Mutating a minibinder against a cytokinin riboside 5'-monophosphate phosphoribohydrolase

The target is cytokinin riboside 5'-monophosphate phosphoribohydrolase from Chloroflexia: MEEGITVLQHTITVYCSSSDAVSEVYQAAACELGRLIVERGYLLVYGGSRSGLMGLVSEAALAAGGTVIGIMPELFQAARAAHNTEIELIITDGMRARKAMMEDRADAFIALPGGFGTFEEVLEVITNKQLALHHKPIVLLNINDYYAPLLAQVETAVAQHFIRPEYRNLFTVATTPIAALDAVATGIVPHRA

The starting minibinder is: MTPLQIADEMMDRLFELYEALENAAEAAGGGAEDSPGAKRVREILRTLVEALAAEEEKLMAQQ

Predicted complex (target, then binder):
């Protein structure tokens, strides 16, 4: 053990669905992403559910030997007993504190395909970056062209002057987990440690 | 759906309900979460979450 020097690992927060009903192409991407996060030396932060893509990304990261941190509100602390005990849980006072903790702990964000909760989370971190509240990389992982309609809406908003053209650069679009992590690596600011 | 999958689905619905209740209280000015009635509703939800978590644990042990 190399004492006296702590190497700070960068943390990636993943936003994704807890739905078990999604197709295999999204499930495979979640598994690959979880493995690659760990292989690239990152810590994983996620929403704490064992279901759906959340479960797949977290279990893949654990299977690769990584550190996995789930953020859960106190009221749902008991759900941890039905979950993998190797996952470190941070318990928050309410859902808003949970969202803030997931954002604050991140050095970068990756959004897997998901529903309205995922849209809300990723758009919030994009908006906060637009407001210069952070400068962290944000990646939309566009598996199976899932995000193509949202991206088309963004282009319409730019064309109609609701979004300034330079704000297209607030996030990156990747089509594979490898490309997503390459984008993260390019954008991560080293810790001040 | 297996019994465990049903329980997991129910847990997800409780999580969404909790978020909806929190958002409703915030829209009402923040103080509504501190009312005795709101606290009673939250404790009912906690009881459901705890009971469902215990059931999930039992079902997982059967796999």
């Amino acid at each position: 053990m190399e004492e006296g020097i702590t190497v700070l690992q960068h943390t990636i927060t993943v936003y994704c669905s807890s739905s078990d009903a999604v197709s295999e192409v999204y499930q495979a991407a979640a598994c690959e992403l979880g493995r690659l996060i760990v292989e690239r030396g990152y810590l994983l932060v996620y929403g704490g559910s064992r279901s759906g893509l959340m479960g797949l990304v977290s279990e893949a990261a654990l299977a690769a030997g990584g550190t996995v941190i789930g953020i859960m509100p106190e009221l749902f602390q008991a759900a941890r007993a039905a979950h993998n005990t190797e996952i470190e849980l941070i318990i928050t006072d309410g859902m808003r504190a949970r969202k803030a903790m997931m954002e604050d702990r991140a050095d970068a964000f990756i959004a897997l395909p998901g529903g309205f909760g995922t849209f809300e989370e990723v758009l919030e971190v994009i908006t906060n970056k637009q407001l210069a509240l952070h400068h962290k990389p944000i990646v939309l992982l566009n598996i199976n062209d899932y995000y193509a309609p949202l991206l088309a809406q963004v282009e319409t908003a730019v064309a109609q002057h609701f979004i300034r053209p330079e704000y297209r650069n607030l996030f990156t679009v990747a089509t594979t987990p490898i490309a997503a992590l390459d984008a993260v690596a390019t954008g991560i600011v080293p810790h001040r440690a | 759906m297996t019994p465990l999958q049903i329980a997991d689905e129910m847990m997800d619905r409780l999580f969404e309900l909790y978020e909806a209740l929190e958002n409703a209280a915030e829209a009402a000015g923040g103080g509504a979460e501190d009312s005795p009635g709101a606290k009673r509703v939250r404790e009912i939800l906690r009881t459901l979450v705890e009971a469902l978590a215990a059931e999930e644990e039992k079902l997982m042990a059967q796999q």

Every structure and outcome here comes from computational prediction, and none has been measured.

The first variant is F15V/E19V, in the binder's first helix. Phe15 lies against the target's Pro73, Phe76, Met95 and Arg98, while Glu19 touches Met95 and pairs with Lys99. It ranks far lower than the start, with no reliable placement on the target. Valine probably cannot fill the ring's space, though the lost charge may also matter.

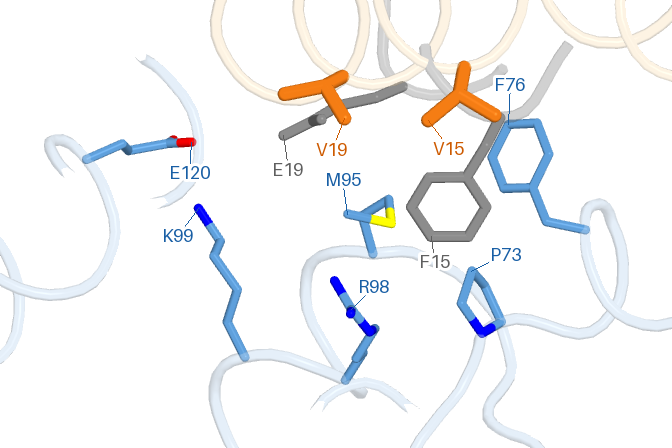
F15V/E19V near the target's Phe76, Met95 and Lys99, with old side chains gray, new ones orange and target residues blue. In every panel, a dashed line is a polar contact in that particular model; only those that persist from model to model count as bonds in the text.

E56Q/E57Q removes two charges from the second helix, where Glu56 rests on the target's Ala82 and Glu57 grazes Ala81 and Ala82. Predicted affinity is higher, and this becomes the best design so far. The glutamines keep the same contacts, and neutral amides may suit this alanine patch better than acids.

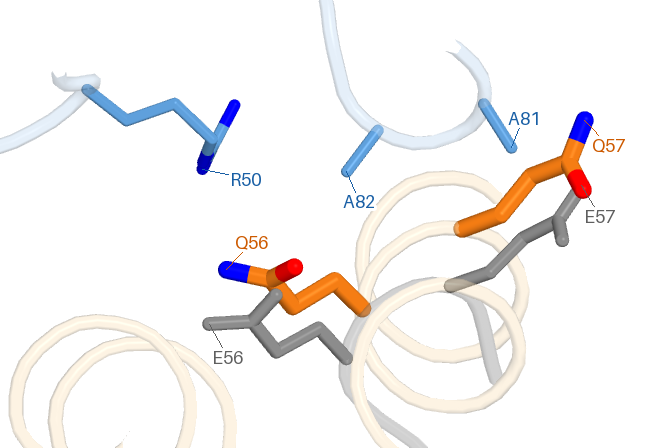
E56Q/E57Q beside the target's Arg50, Ala81 and Ala82.

In L4W/E19R, the outgoing Leu4 only brushes the target's Arg50, and Glu19 pairs with Lys99 but sits near the like-charged Glu120. The variant ranks lower and is dropped. Trp4 leans on the target's Arg50 and Arg19 bridges to Glu120 and Glu121, but the binder's Asp12 loses hydrogen bonds to the target's Ser49 and Ser51. The bulky tryptophan may disturb the fit against that loop.

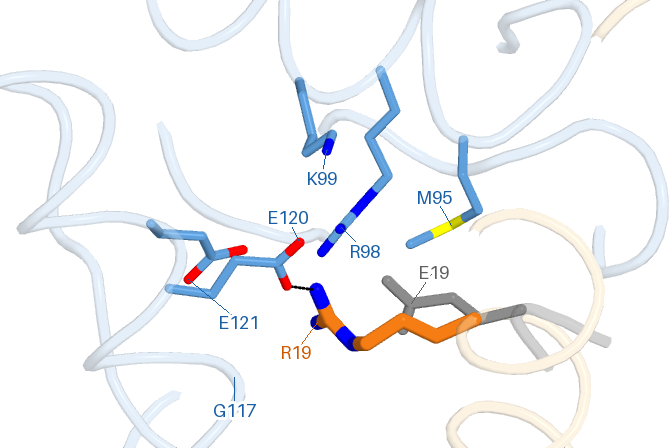
E19R among the target's Arg98, Lys99, Glu120 and Glu121.

E22I/L45V/V49I alters Glu22, which hydrogen-bonds to the backbone of the target's Met95, and Leu45 and Val49, which touch its Leu75 and Phe76 respectively. Predicted affinity is far lower, and no dependable complex emerges. Isoleucine cannot make that hydrogen bond, but the reshaped hydrophobic surface could equally be responsible.

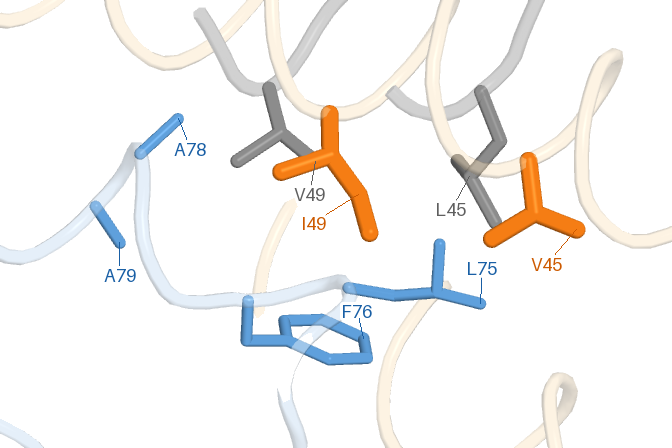
V49I and L45V near the target's Leu75 and Phe76.

Next is L45H/E50R, where Leu45 meets the target's Leu75 and Glu50 lies on Ala78. This pair is predicted to impair binding severely, leaving the binder's position uncertain. A polar histidine is plausibly a poor neighbour for leucine, although the charge reversal may contribute.

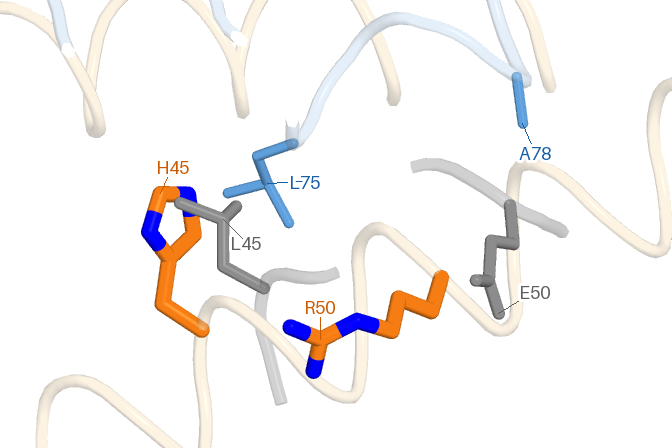
E50R/L45H beside the target's Leu75 and Ala78.

D8S/E22W/V49Y replaces Asp8, which forms a salt bridge with the target's Arg50, along with Glu22 against Gly94 and Met95, and Val49 against Phe76. It ranks far lower, without a credible binding mode. Serine gives up the charge pair, and two large rings may crowd the interface.

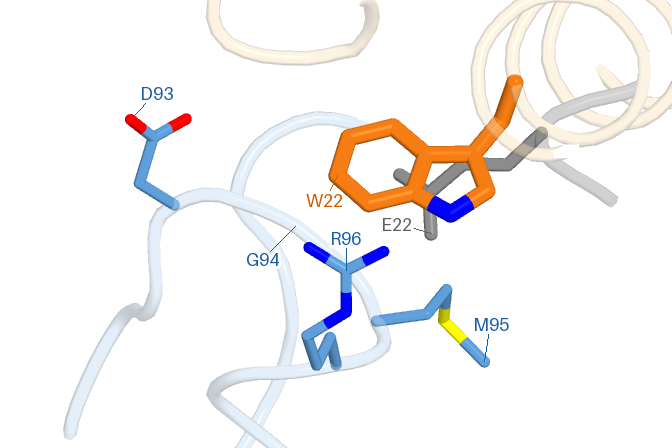
E22W near the target's Gly94, Met95 and Arg96.

Y18R/E22L/Q56R takes in Tyr18, which spans the target's Pro73, Leu75, Phe76 and Met95, plus Glu22 at Met95 and Gln56 at Ala82. Predicted affinity falls sharply, and the complex cannot be modelled with confidence. Putting a charge into the tyrosine's hydrophobic site is a likely cost, though it is not tested alone.

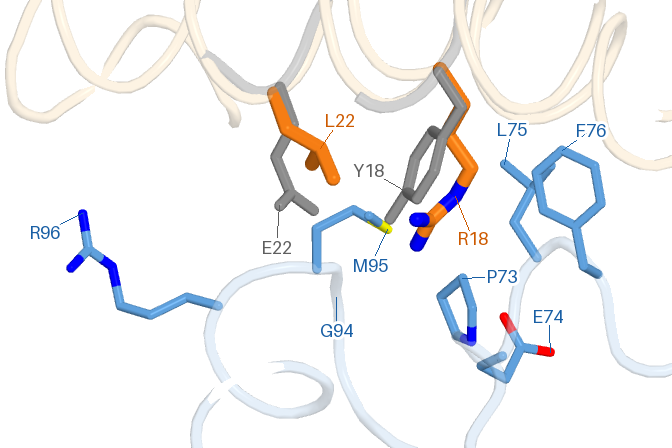
Y18R/E22L laid onto the earlier design's pose, near the target's Leu75, Phe76 and Met95.

With E9L/E50R, Glu9 has no lasting contact with the target, whereas Glu50 touches its Ala78. The variant ranks lower and has no trustworthy placement. Both variants carrying Arg50 in the binder have now fallen behind, which casts suspicion on it, but the contacts offer no mechanism.

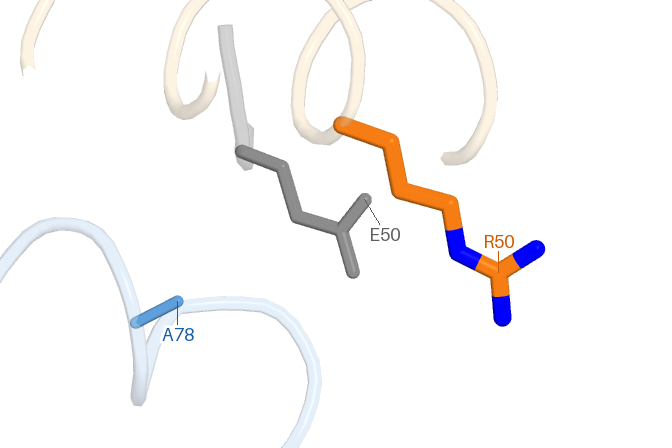
E50R next to the target's Ala78.

E19R/M60I changes Glu19, between the target's Lys99 and Glu120, and Met60, which touches its Arg50 and Ala82. The pair is predicted to improve binding and is carried forward. Ile60 keeps both contacts, while Arg19 forms a salt bridge with the target's Glu120, despite lying near Arg98. Turning that repulsion into attraction may help, and the result points to Trp4 as the earlier problem in L4W/E19R.

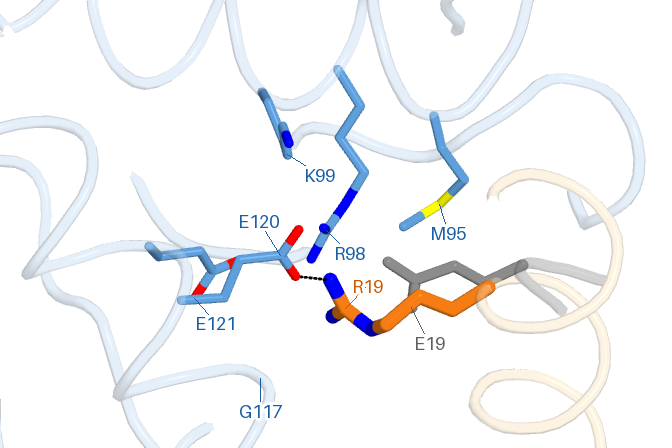
E19R with the target's Met95, Arg98, Glu120 and Glu121.

In D12N/L45I/K58R, Asp12 starts with a hydrogen bond to the target's Ser18, Leu45 touches Leu75, and Lys58 has no regular partner. This variant ranks higher and becomes the best design so far. Asn12 hydrogen-bonds to the target's Ser18, including its backbone, and to Ser51, probably because an amide can donate as well as accept. Ile45 reaches the target's Phe76 as well as Leu75, and Arg58 stays clear. Either new interaction could account for the gain.

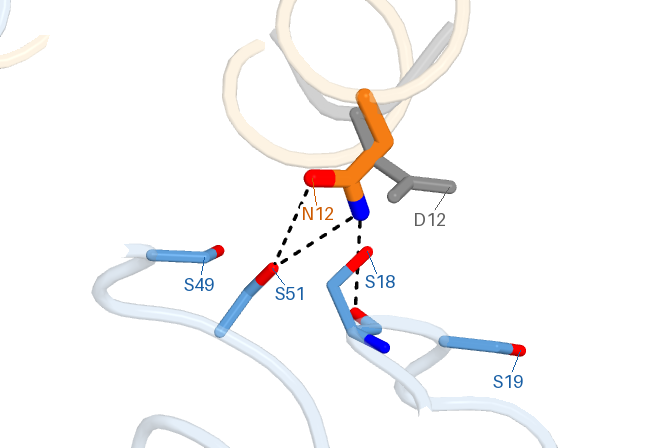
D12N among the target's Ser18, Ser19, Ser49 and Ser51.

I45L/Q57E/I60M restores three original residues, replacing Ile45 on the target's Leu75 and Phe76, Gln57 on Ala81, and Ile60 on Ala82. Predicted affinity is lower, so the reversions are discarded. Met60 adds a contact with the target's Arg50, but Leu45 loses Phe76, Glu57 only skims Ala81, and the binder's Met11 leaves the target's Ala79. Looser hydrophobic packing is a reasonable explanation.

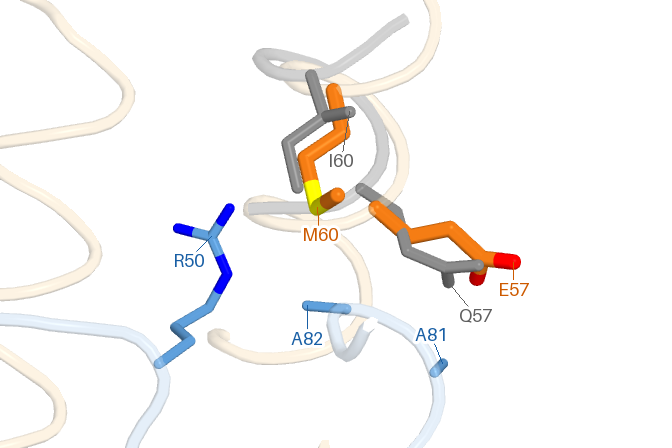
I60M and Q57E near the target's Arg50, Ala81 and Ala82.

G37A/L52V involves two second-helix residues that make no consistent target contact. The ranking is essentially unchanged, and neither mutation is kept. The replacements also stay off the interface, which probably explains the indifference.

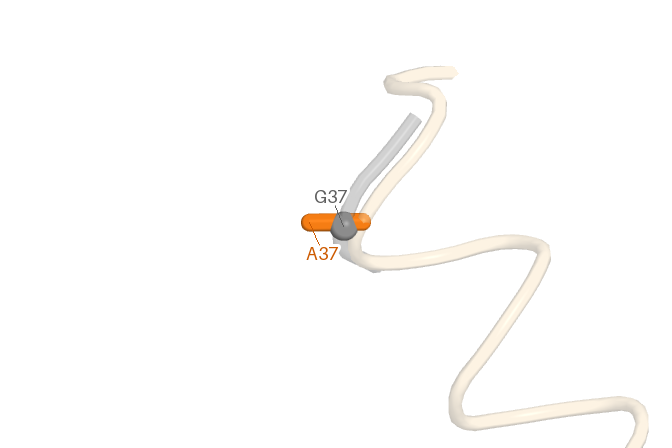
G37A, with no target residue close enough to draw.

F15Q/Q56R exchanges Phe15, nestled among the target's Pro73, Phe76, Met95 and Arg98, and Gln56, on Ala82. It is predicted to impair binding greatly, and no convincing complex forms. Glutamine probably cannot replace the ring's nonpolar surface, although Arg56 has also appeared in another steep decline.

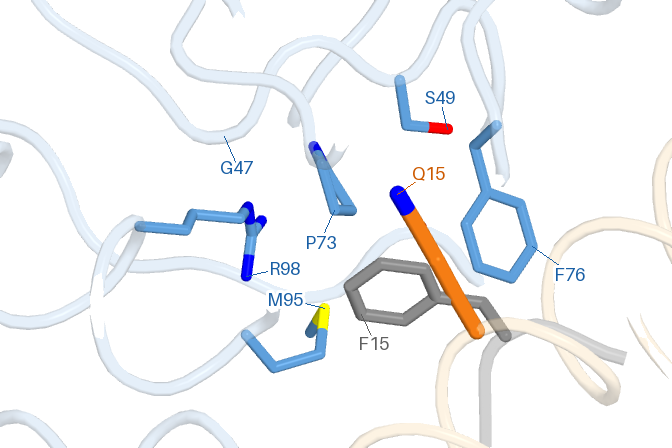
F15Q among the target's Pro73, Phe76, Met95 and Arg98.

L14R/E26L/I60V affects Leu14 on the target's Phe76, Glu26 in a salt bridge with Arg96, and Ile60 on Ala82. The variant ranks far lower, with its placement unresolved. It puts a charge into a hydrophobic contact, removes an ion pair and shortens a packing side chain, any of which could hurt.

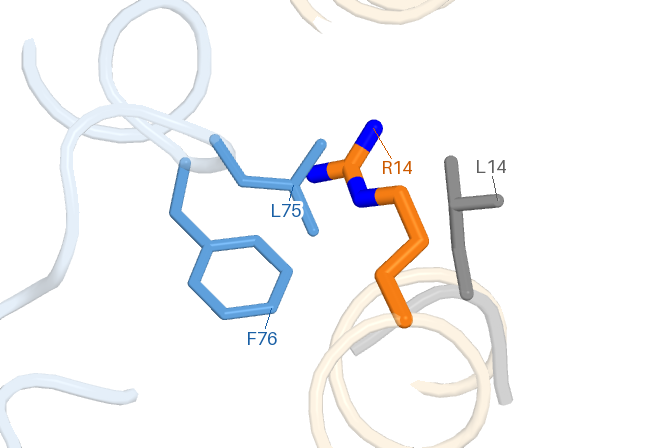
L14R beside the target's Leu75 and Phe76.

M10R/A51K puts a positive charge on each helix, at residues with no persistent target contact. Predicted affinity is higher, making this the best design so far. Neither new side chain engages the target, though the binder's Leu4 now touches the target's Arg50 and its Arg19 reaches Gly117. The effect seems indirect, and the contacts do not establish its cause.

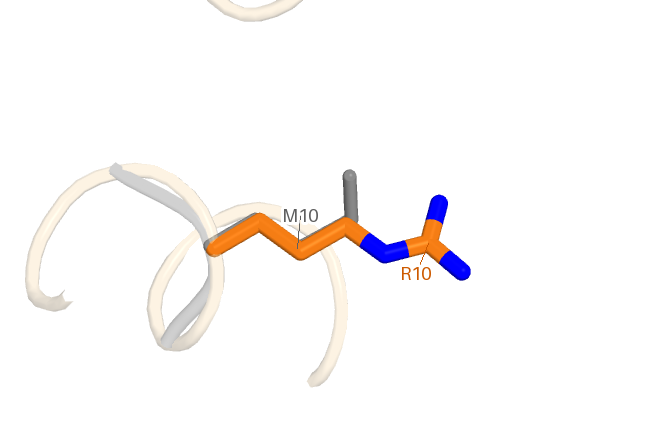
M10R, with no target residue within drawing range.

G37A/Q62E changes Gly37 and Gln62, both without a regular partner on the target. Predicted affinity stays about the same, so the pair is left out. Both positions remain free of contacts and appear tolerant of these substitutions.

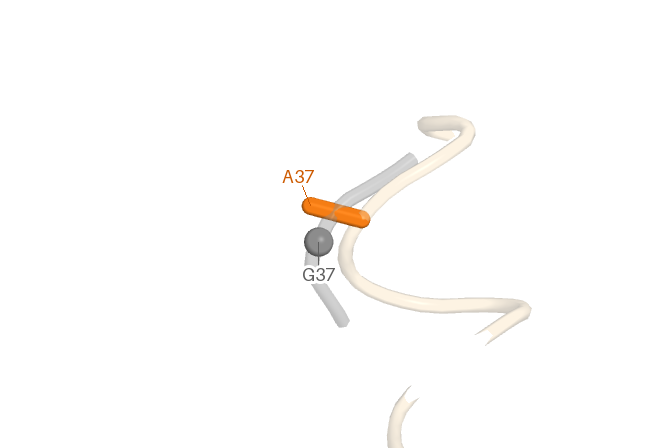
G37A, with no target residue near enough to show.

In D8R/F15L, Asp8 pairs with the target's Arg50 and touches Ser51, while Phe15 fills the site bordered by Phe76 and Met95. The variant ranks far lower and yields no reliable complex. The new arginine would face a like charge, and leucine, though hydrophobic, may be too small or wrongly shaped to replace the ring.

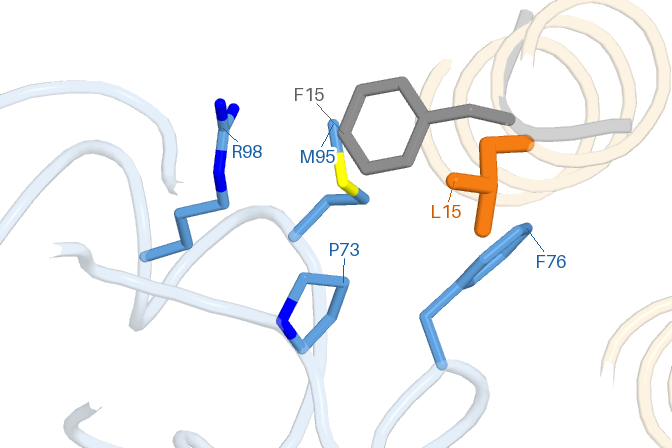
F15L laid onto the earlier design's pose, with the target's Pro73, Phe76, Met95 and Arg98.

D8E/E50L lengthens Asp8, which sits by the target's Arg50, Ser51 and Asp20, and replaces Glu50 on Ala78. Predicted affinity drops steeply, and the binding mode is again uncertain. Charge alone may not suffice at position 8, but every variant altering Glu50 has also lost ground, so the cause stays ambiguous.

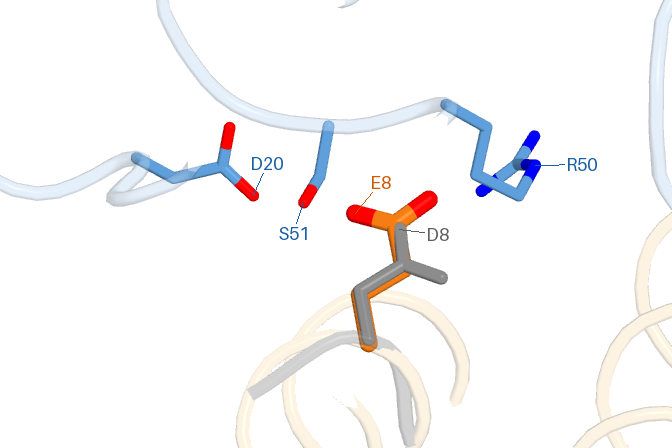
D8E near the target's Asp20, Arg50 and Ser51.

The best design overall carries M10R/D12N/E19R/L45I/A51K/E56Q/E57Q/K58R/M60I. It ranks far higher than the start and has a confidently predicted interface.

Its sequence is: MTPLQIADERMNRLFELYRALENAAEAAGGGAEDSPGAKRVREIIRTLVEKLAAEQQRLIAQQ

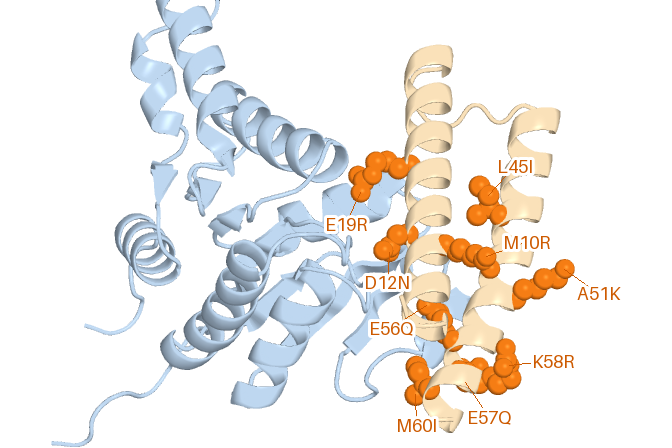
The whole final complex, with the target pale blue, the binder pale orange and side chains that differ from the start as orange spheres.

The predictions favor a hydrophobic centre covering the target's Pro73, Leu75, Phe76 and Met95. The binder supplies it with aromatic Phe15 and Tyr18, surrounded by aliphatic Met11, Leu14, Ile45 and Val49. Along the target's Ala81 and Ala82, neutral Gln56, Gln57 and Ile60 are preferred.

Around that centre, the predictions favor matched polar partners: the binder's Asp8 with the target's Arg50, Asn12 with Ser18 and Ser51, Arg19 with Glu120 and Glu121, Glu26 with Arg96, and Arg46 with Glu74. They argue against shrinking Phe15, putting polar or charged groups into the centre, adding tryptophan at position 4, or replacing Asp8, Glu22 or Glu50. Because the mutations always come in groups, these preferences for individual positions remain inferences.